Changing a minibinder's interface with a bacterial DUF2203 protein

The target is a bacterial DUF2203 domain-containing protein, possibly just one domain of it, and the binder is a 78-residue minibinder.

Target sequence: MVIVVRDECRKVERVALDALNTAIAAKDSAYNERNQLIAFLARVLAGSGYTVGLGQHDPEDKEWEDDWRNIVYMELPSGQVSWHIHDSELDQFAWLPTYEKPWDGHDTPEKYRRLAKAGI

Starting design: SLSRAQRSRLLSLAFKVFNDVVDLAERTNASRKRLEEFAEILIEEEARKHGLSEEEIEEVRRMAAGLLEIVVKIMGIQ

All structures and all gains or losses in binding here are computed, and none has been checked by experiment.

The starting design lays helices 1 and 3 against a mostly helical site. Along helix 1, Arg4 forms a salt bridge with target Glu33, Leu11 rests against that same glutamate, and Ser12 hydrogen-bonds to target Gln36. The binder's Phe15 covers target Gln36, Leu37 and Phe40, and its Phe18 also meets Phe40. Farther along, target Arg43 touches binder Val22 and forms salt bridges with binder Asp23 and Glu26.

From helix 3, Leu67 and Val71 lean on target Phe40, Lys73 lies against target Gly119, and Ile74 sits among target Val44, Leu45, Tyr50 and Ile120. Every change below is in the binder, and each mutant is compared with the parent sequence, meaning the best design so far.

1. Leu11→Glu is predicted to underperform the parent sequence. Leucine lies against target Glu33, whereas the mutant has no reliable pose. Putting one carboxylate beside another probably causes repulsion, besides removing a nonpolar contact.

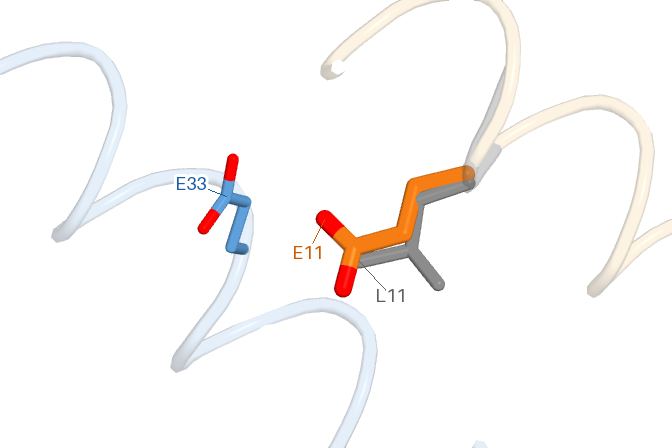
Leu11→Glu is overlaid on the earlier pose beside target Glu33, with the old side chain gray, the new one orange and the target blue. Throughout, dashed lines are the polar contacts of just the one model drawn; the discussion ignores those that don't recur across predictions.

2. Introducing Phe15→Tyr is expected to lower binding. Phenylalanine contacts target Gln36, Leu37 and Phe40, and the tyrosine mutant cannot be placed with confidence. The only addition is a hydroxyl, so the site may lack either room or a hydrogen-bond partner for it.

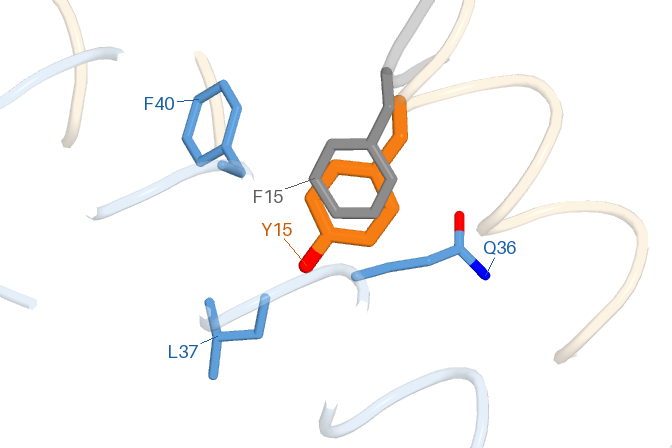
Phe15→Tyr is shown with target Gln36, Leu37 and Phe40.

3. The binder bearing Phe15→Asn is modelled to engage the target less tightly than the parent sequence. No dependable pose emerges. A short, polar amide is probably a poor substitute for the ring against the hydrophobic side chains of target Leu37 and Phe40.

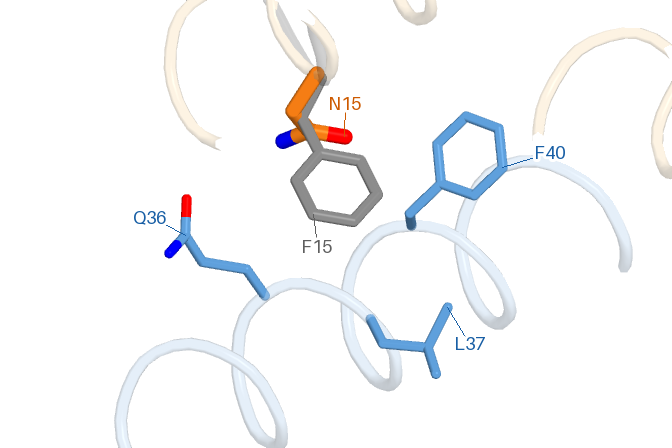
Phe15→Asn is overlaid on the earlier pose near target Gln36, Leu37 and Phe40.

4. The Phe15→Thr mutant is predicted to bind less strongly than the parent sequence. Its placement is uncertain, but threonine would cover less of the patch that the ring occupies. It also brings a hydroxyl and a β-branched shape that helices tend to disfavor.

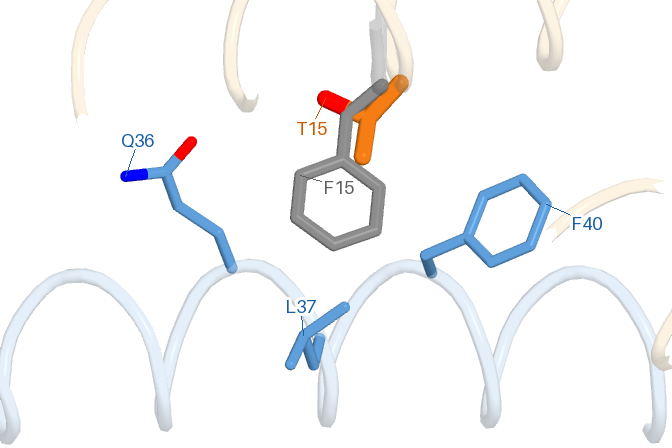
Phe15→Thr appears alongside target Gln36, Leu37 and Phe40.

5. Leu67→Phe falls behind the parent sequence in predicted binding. Leucine meets target Phe40 from helix 3, and the mutant gives no trustworthy complex. Aromatic rings can pair favorably, but a larger, stiffer side chain may not fit among the binder residues already surrounding that ring.

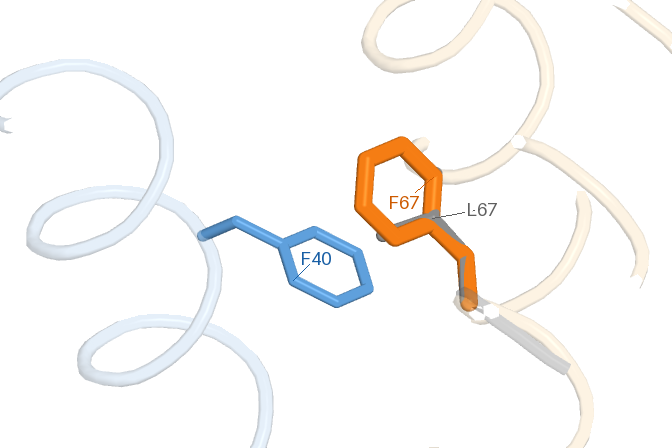
Leu67→Phe is superimposed on the earlier pose next to target Phe40.

6. Introducing Val71→Asp is computed to weaken binding. Valine touches target Phe40, while the aspartate mutant has no well-defined pose. The likely cost is stripping water from a carboxylate to set it against a nonpolar ring.

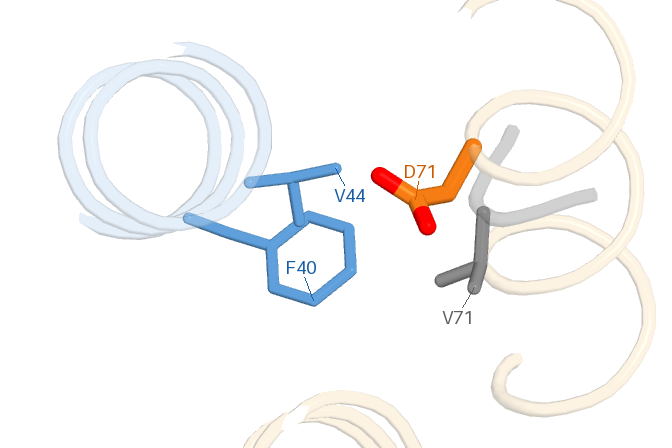
Val71→Asp is overlaid on the earlier pose with target Phe40 and Val44.

7. The binder bearing His50→Asn is predicted to hold the target about as tightly as the parent sequence. Neither side chain makes a lasting target contact from this spot on helix 2, which fits the neutral result. A hydrogen bond appears between binder Ser8 and target Glu33 without a clear benefit, and the change is not kept.

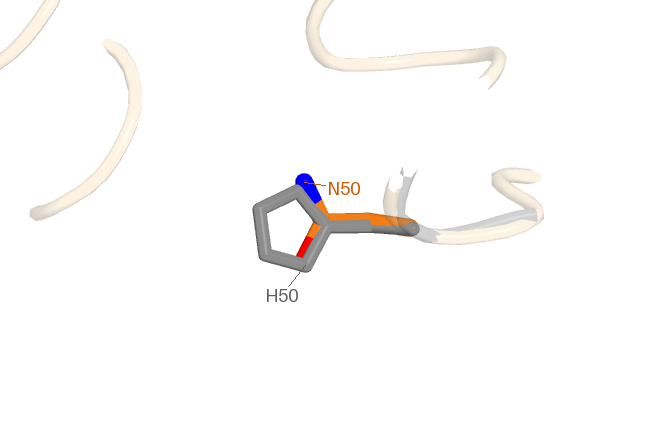
His50→Asn is shown with the old binder laid onto the new pose and no target residue near enough to draw.

8. The Phe15→Arg/Val22→Thr mutant is expected to engage the target less strongly than the parent sequence. It cannot be positioned reliably. Arginine brings a charge to where the ring meets target Leu37 and Phe40, and threonine adds polarity where valine touches target Arg43. Either change, or both, could be responsible.

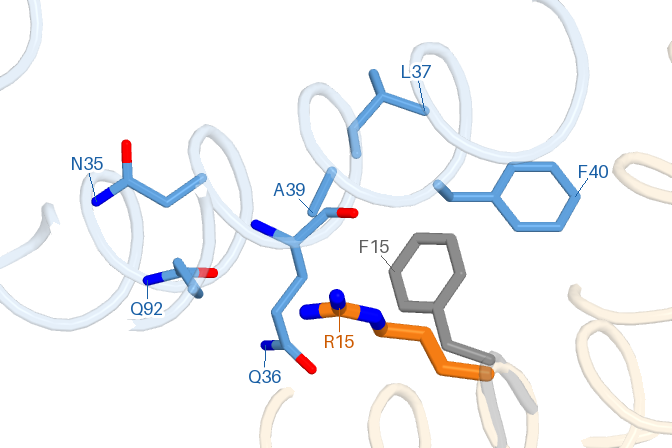
Phe15→Arg is overlaid on the earlier pose among target residues including Gln36, Leu37 and Phe40.

9. Phe15→Leu is predicted to outperform the parent sequence. Leucine retains the contacts with target Gln36, Leu37 and Phe40. Elsewhere, a backbone hydrogen bond forms between binder Asn19 and target Arg43, while binder Arg4 loses its salt bridge to target Glu33. A smaller side chain that is still hydrophobic may let helix 1 settle more comfortably. This mutant becomes the parent sequence.

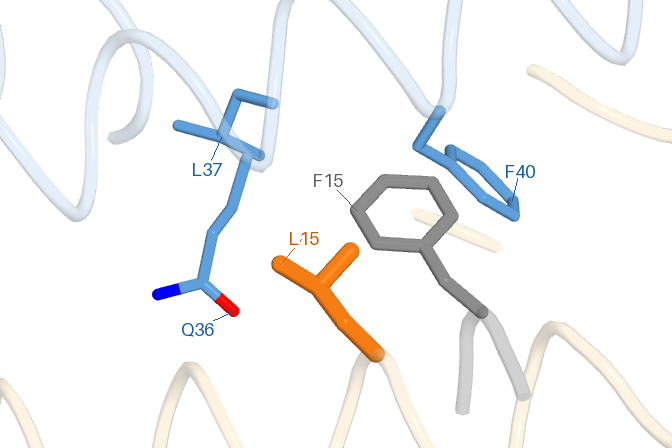
Phe15→Leu is shown against target Gln36, Leu37 and Phe40.

10. Introducing Leu15→Gln is predicted to lower binding sharply. Leucine's fit against target Gln36, Leu37 and Phe40 gives way to an uncertain pose. Glutamine is broadly similar in size, which suggests that this position needs nonpolar character as well as suitable bulk.

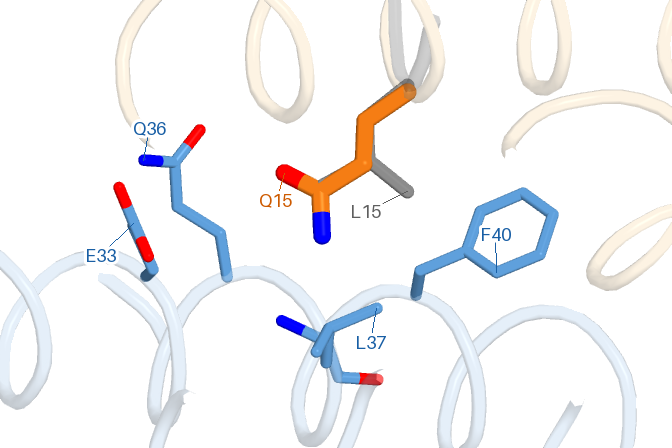
Leu15→Gln is superimposed on the earlier pose with target Glu33, Gln36, Leu37 and Phe40.

11. The binder bearing Ser8→Ala/Phe18→Thr is modelled to engage the target far more tightly than the parent sequence. Alanine still touches target Glu33 but gives up serine's hydrogen bonds to it. Threonine keeps the contact with target Phe40, while binder Val22 loses its own contact with that ring. These contacts do not explain so large a gain. Alanine may stabilize the helix, or threonine may relieve crowding, but neither change is tested alone. Both are carried forward.

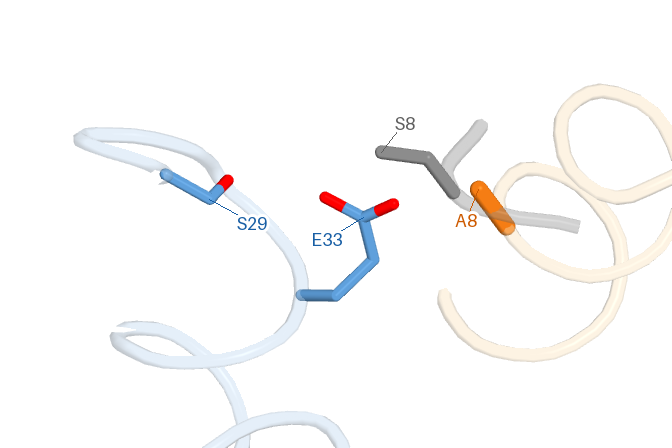
Ser8→Ala is shown near target Ser29 and Glu33.

12. The Leu15→Lys/Lys73→Leu mutant is computed to bind far less strongly than the parent sequence. In the parent, Leu15 covers the patch around target Leu37 and Lys73 touches target Gly119, but the mutant has no credible pose. A charge on that hydrophobic patch is a plausible cause, though this pair alone cannot separate the two changes.

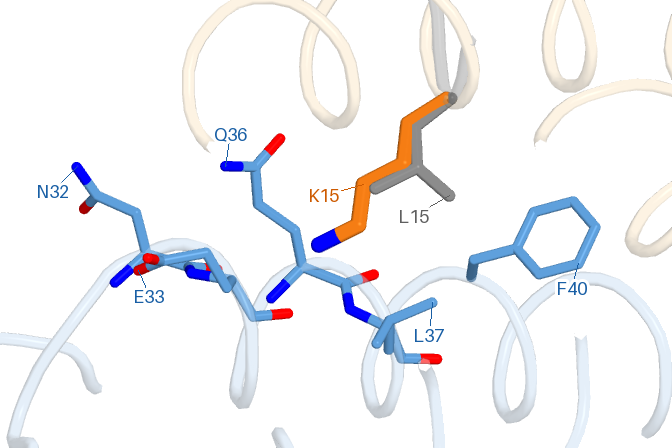
Leu15→Lys is overlaid on the earlier pose near target Asn32, Glu33, Gln36, Leu37 and Phe40.

13. Val22→Arg is expected to underperform the parent sequence. Like valine, arginine touches target Arg43, and it also reaches target Val44, but it brings two positive charges close together. The pose shifts, and target Arg43 loses its hydrogen bond with binder Asn19 and its salt bridges with binder Asp23 and Glu26. Repulsion probably disrupts this network, and a new contact between binder Ile70 and target Phe40 does not appear to compensate.

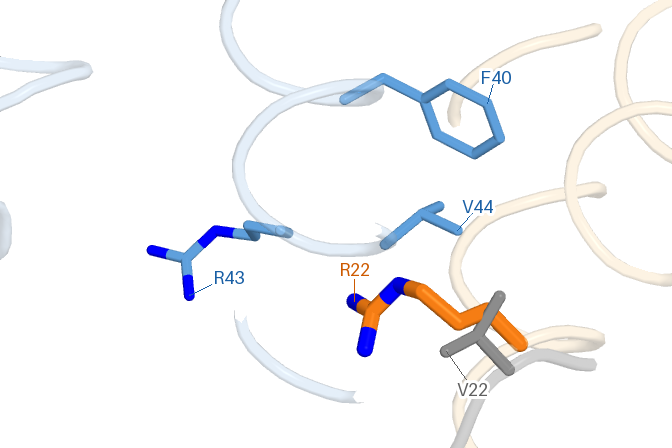
Val22→Arg appears with target Phe40, Arg43 and Val44.

14. Introducing Ile70→Gln greatly reduces predicted binding. Isoleucine rests against Ile120 in a target loop, and with glutamine the complex cannot be modelled confidently. This suggests that helix 3 depends on a hydrophobic contact here that an amide cannot supply.

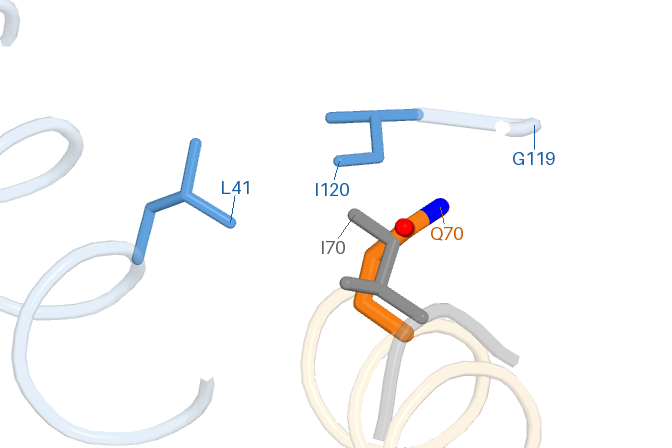
Ile70→Gln is shown with target Leu41, Gly119 and Ile120.

15. The binder bearing Thr18→Gly/Ile74→Val is predicted to engage the target about as tightly as the parent sequence. Glycine only grazes target Phe40, where threonine makes a fuller contact, and valine retains isoleucine's contacts with target Val44, Leu45, Tyr50 and Ile120. The binder shifts so that its Asn19 and Val22 meet target Phe40, perhaps making up for the missing side chain. Neither change is kept.

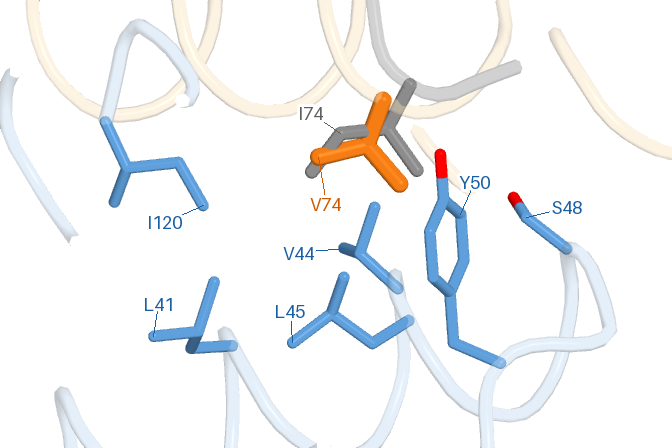
Ile74→Val is shown among target residues including Val44, Leu45, Tyr50 and Ile120.

16. The Leu15→Trp mutant is expected to bind much less strongly than the parent sequence. No reliable pose shows how it would meet leucine's partners, target Gln36, Leu37 and Phe40. Tryptophan is probably too bulky, a reading that fits leucine beating phenylalanine and phenylalanine beating tyrosine.

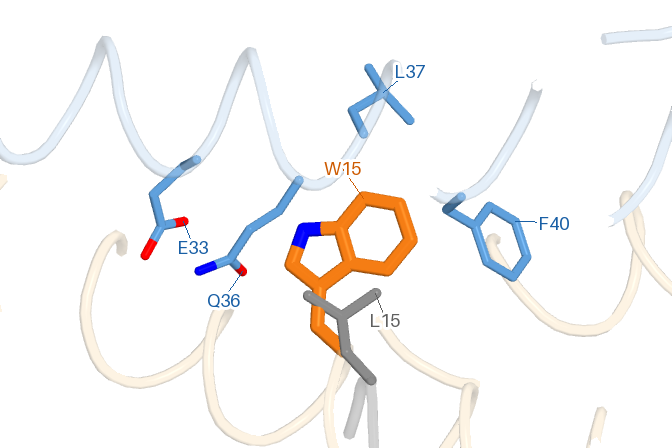
Leu15→Trp appears beside target Glu33, Gln36, Leu37 and Phe40.

17. Leu11→Trp/Ser12→Gln trails the parent sequence in computed binding. Tryptophan keeps leucine's contacts with target Glu33 and Leu37, but glutamine merely brushes target Gln36, losing serine's hydrogen bond. Binder Ala8 also leaves target Glu33, although binder Val22 and Ile70 gain contacts with target Phe40 and Leu41, respectively. The lost hydrogen bond or the added bulk may outweigh those gains, and neither change can be singled out.

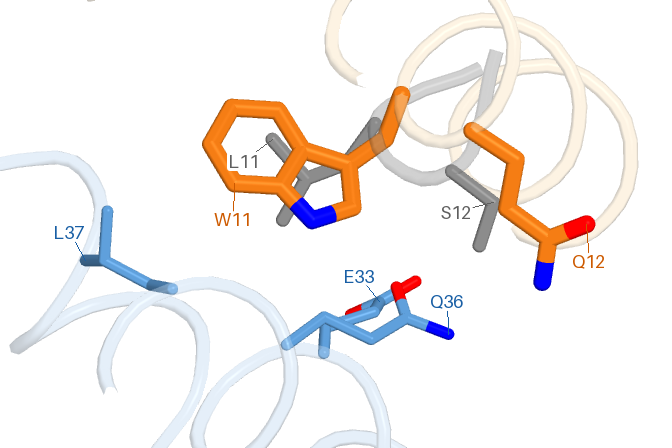
Leu11→Trp/Ser12→Gln is shown with target Glu33, Gln36 and Leu37.

18. Introducing Leu15→Lys is predicted to lower binding greatly. The pose is again unresolved, and lysine probably pays heavily for bringing a charge to where leucine meets target Leu37 and Phe40. This change is therefore enough to produce a loss like that of mutant 12, while the effect of Lys73→Leu remains unknown.

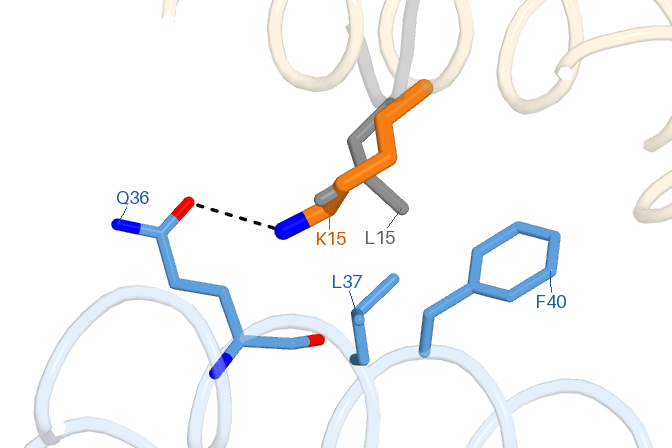
Leu15→Lys is shown next to target Gln36, Leu37 and Phe40.

19. The binder bearing Met75→Lys is modelled to engage the target more tightly than the parent sequence. Methionine makes only glancing contact with target Val44 and Ser48, whereas lysine hydrogen-bonds to that serine. Binder Val22 also regains contact with target Phe40. A long side chain with a polar tip seems to suit this edge of the site, where its charge can probably stay partly in water. The change is kept.

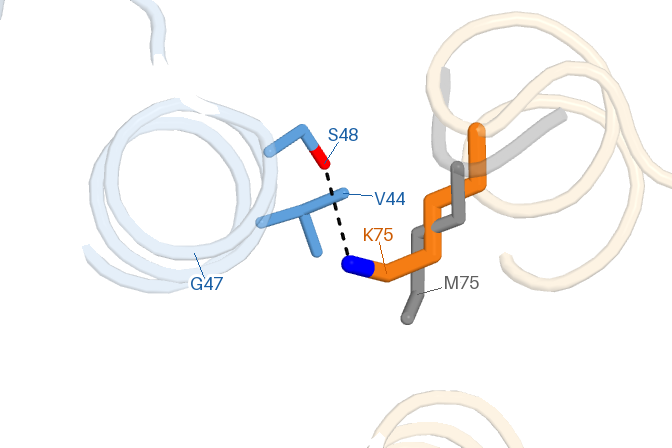
Met75→Lys is shown with target Val44, Gly47 and Ser48.

The best design overall is mutant 19, which carries Ser8→Ala/Phe15→Leu/Phe18→Thr/Met75→Lys. It is predicted to bind far better than the starting design, and its interface is modelled with confidence.

Final sequence: SLSRAQRARLLSLALKVTNDVVDLAERTNASRKRLEEFAEILIEEEARKHGLSEEEIEEVRRMAAGLLEIVVKIKGIQ

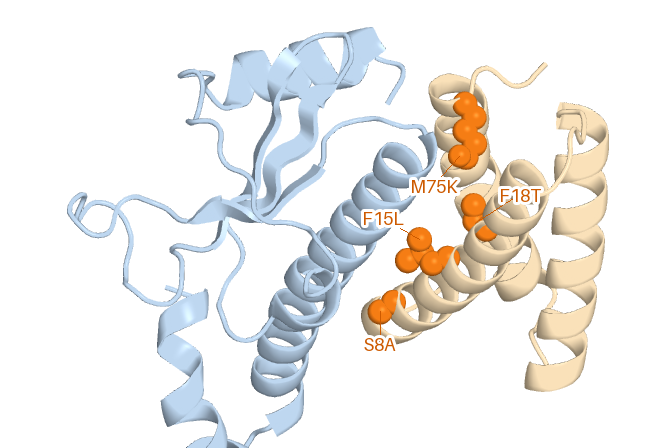
The whole final complex is shown with the target pale blue, the binder pale orange and the side chains that differ from the start as orange spheres.

For this target, the predictions favor moderately sized, mostly nonpolar side chains around its Leu37 and Phe40. Binder position 15 gives the clearest evidence: leucine does best, ahead of every aromatic, polar and charged residue tried. Binder Leu11, Leu67 and Val71 extend that surface, and the predictions argue against an acid at 11 or 71 and against phenylalanine at 67. Binder Ala8 and Thr18 are strongly favored as a pair, with their separate contributions unknown.

On helix 3, the models favor hydrophobic Ile70 over glutamine against target Ile120. Binder position 74 holds a branched aliphatic side chain against target Val44, Leu45 and Tyr50, with valine tolerated in the one pairing tried.

Around this core, the predictions favor matched polar partners: binder Ser12 for target Gln36, binder Lys75 for target Ser48, and binder Asn19, Asp23 and Glu26 for target Arg43, with an uncharged valine beside them at binder position 22. They chiefly disfavor charge or excess bulk in the hydrophobic center, and like charges next to target Glu33 or Arg43.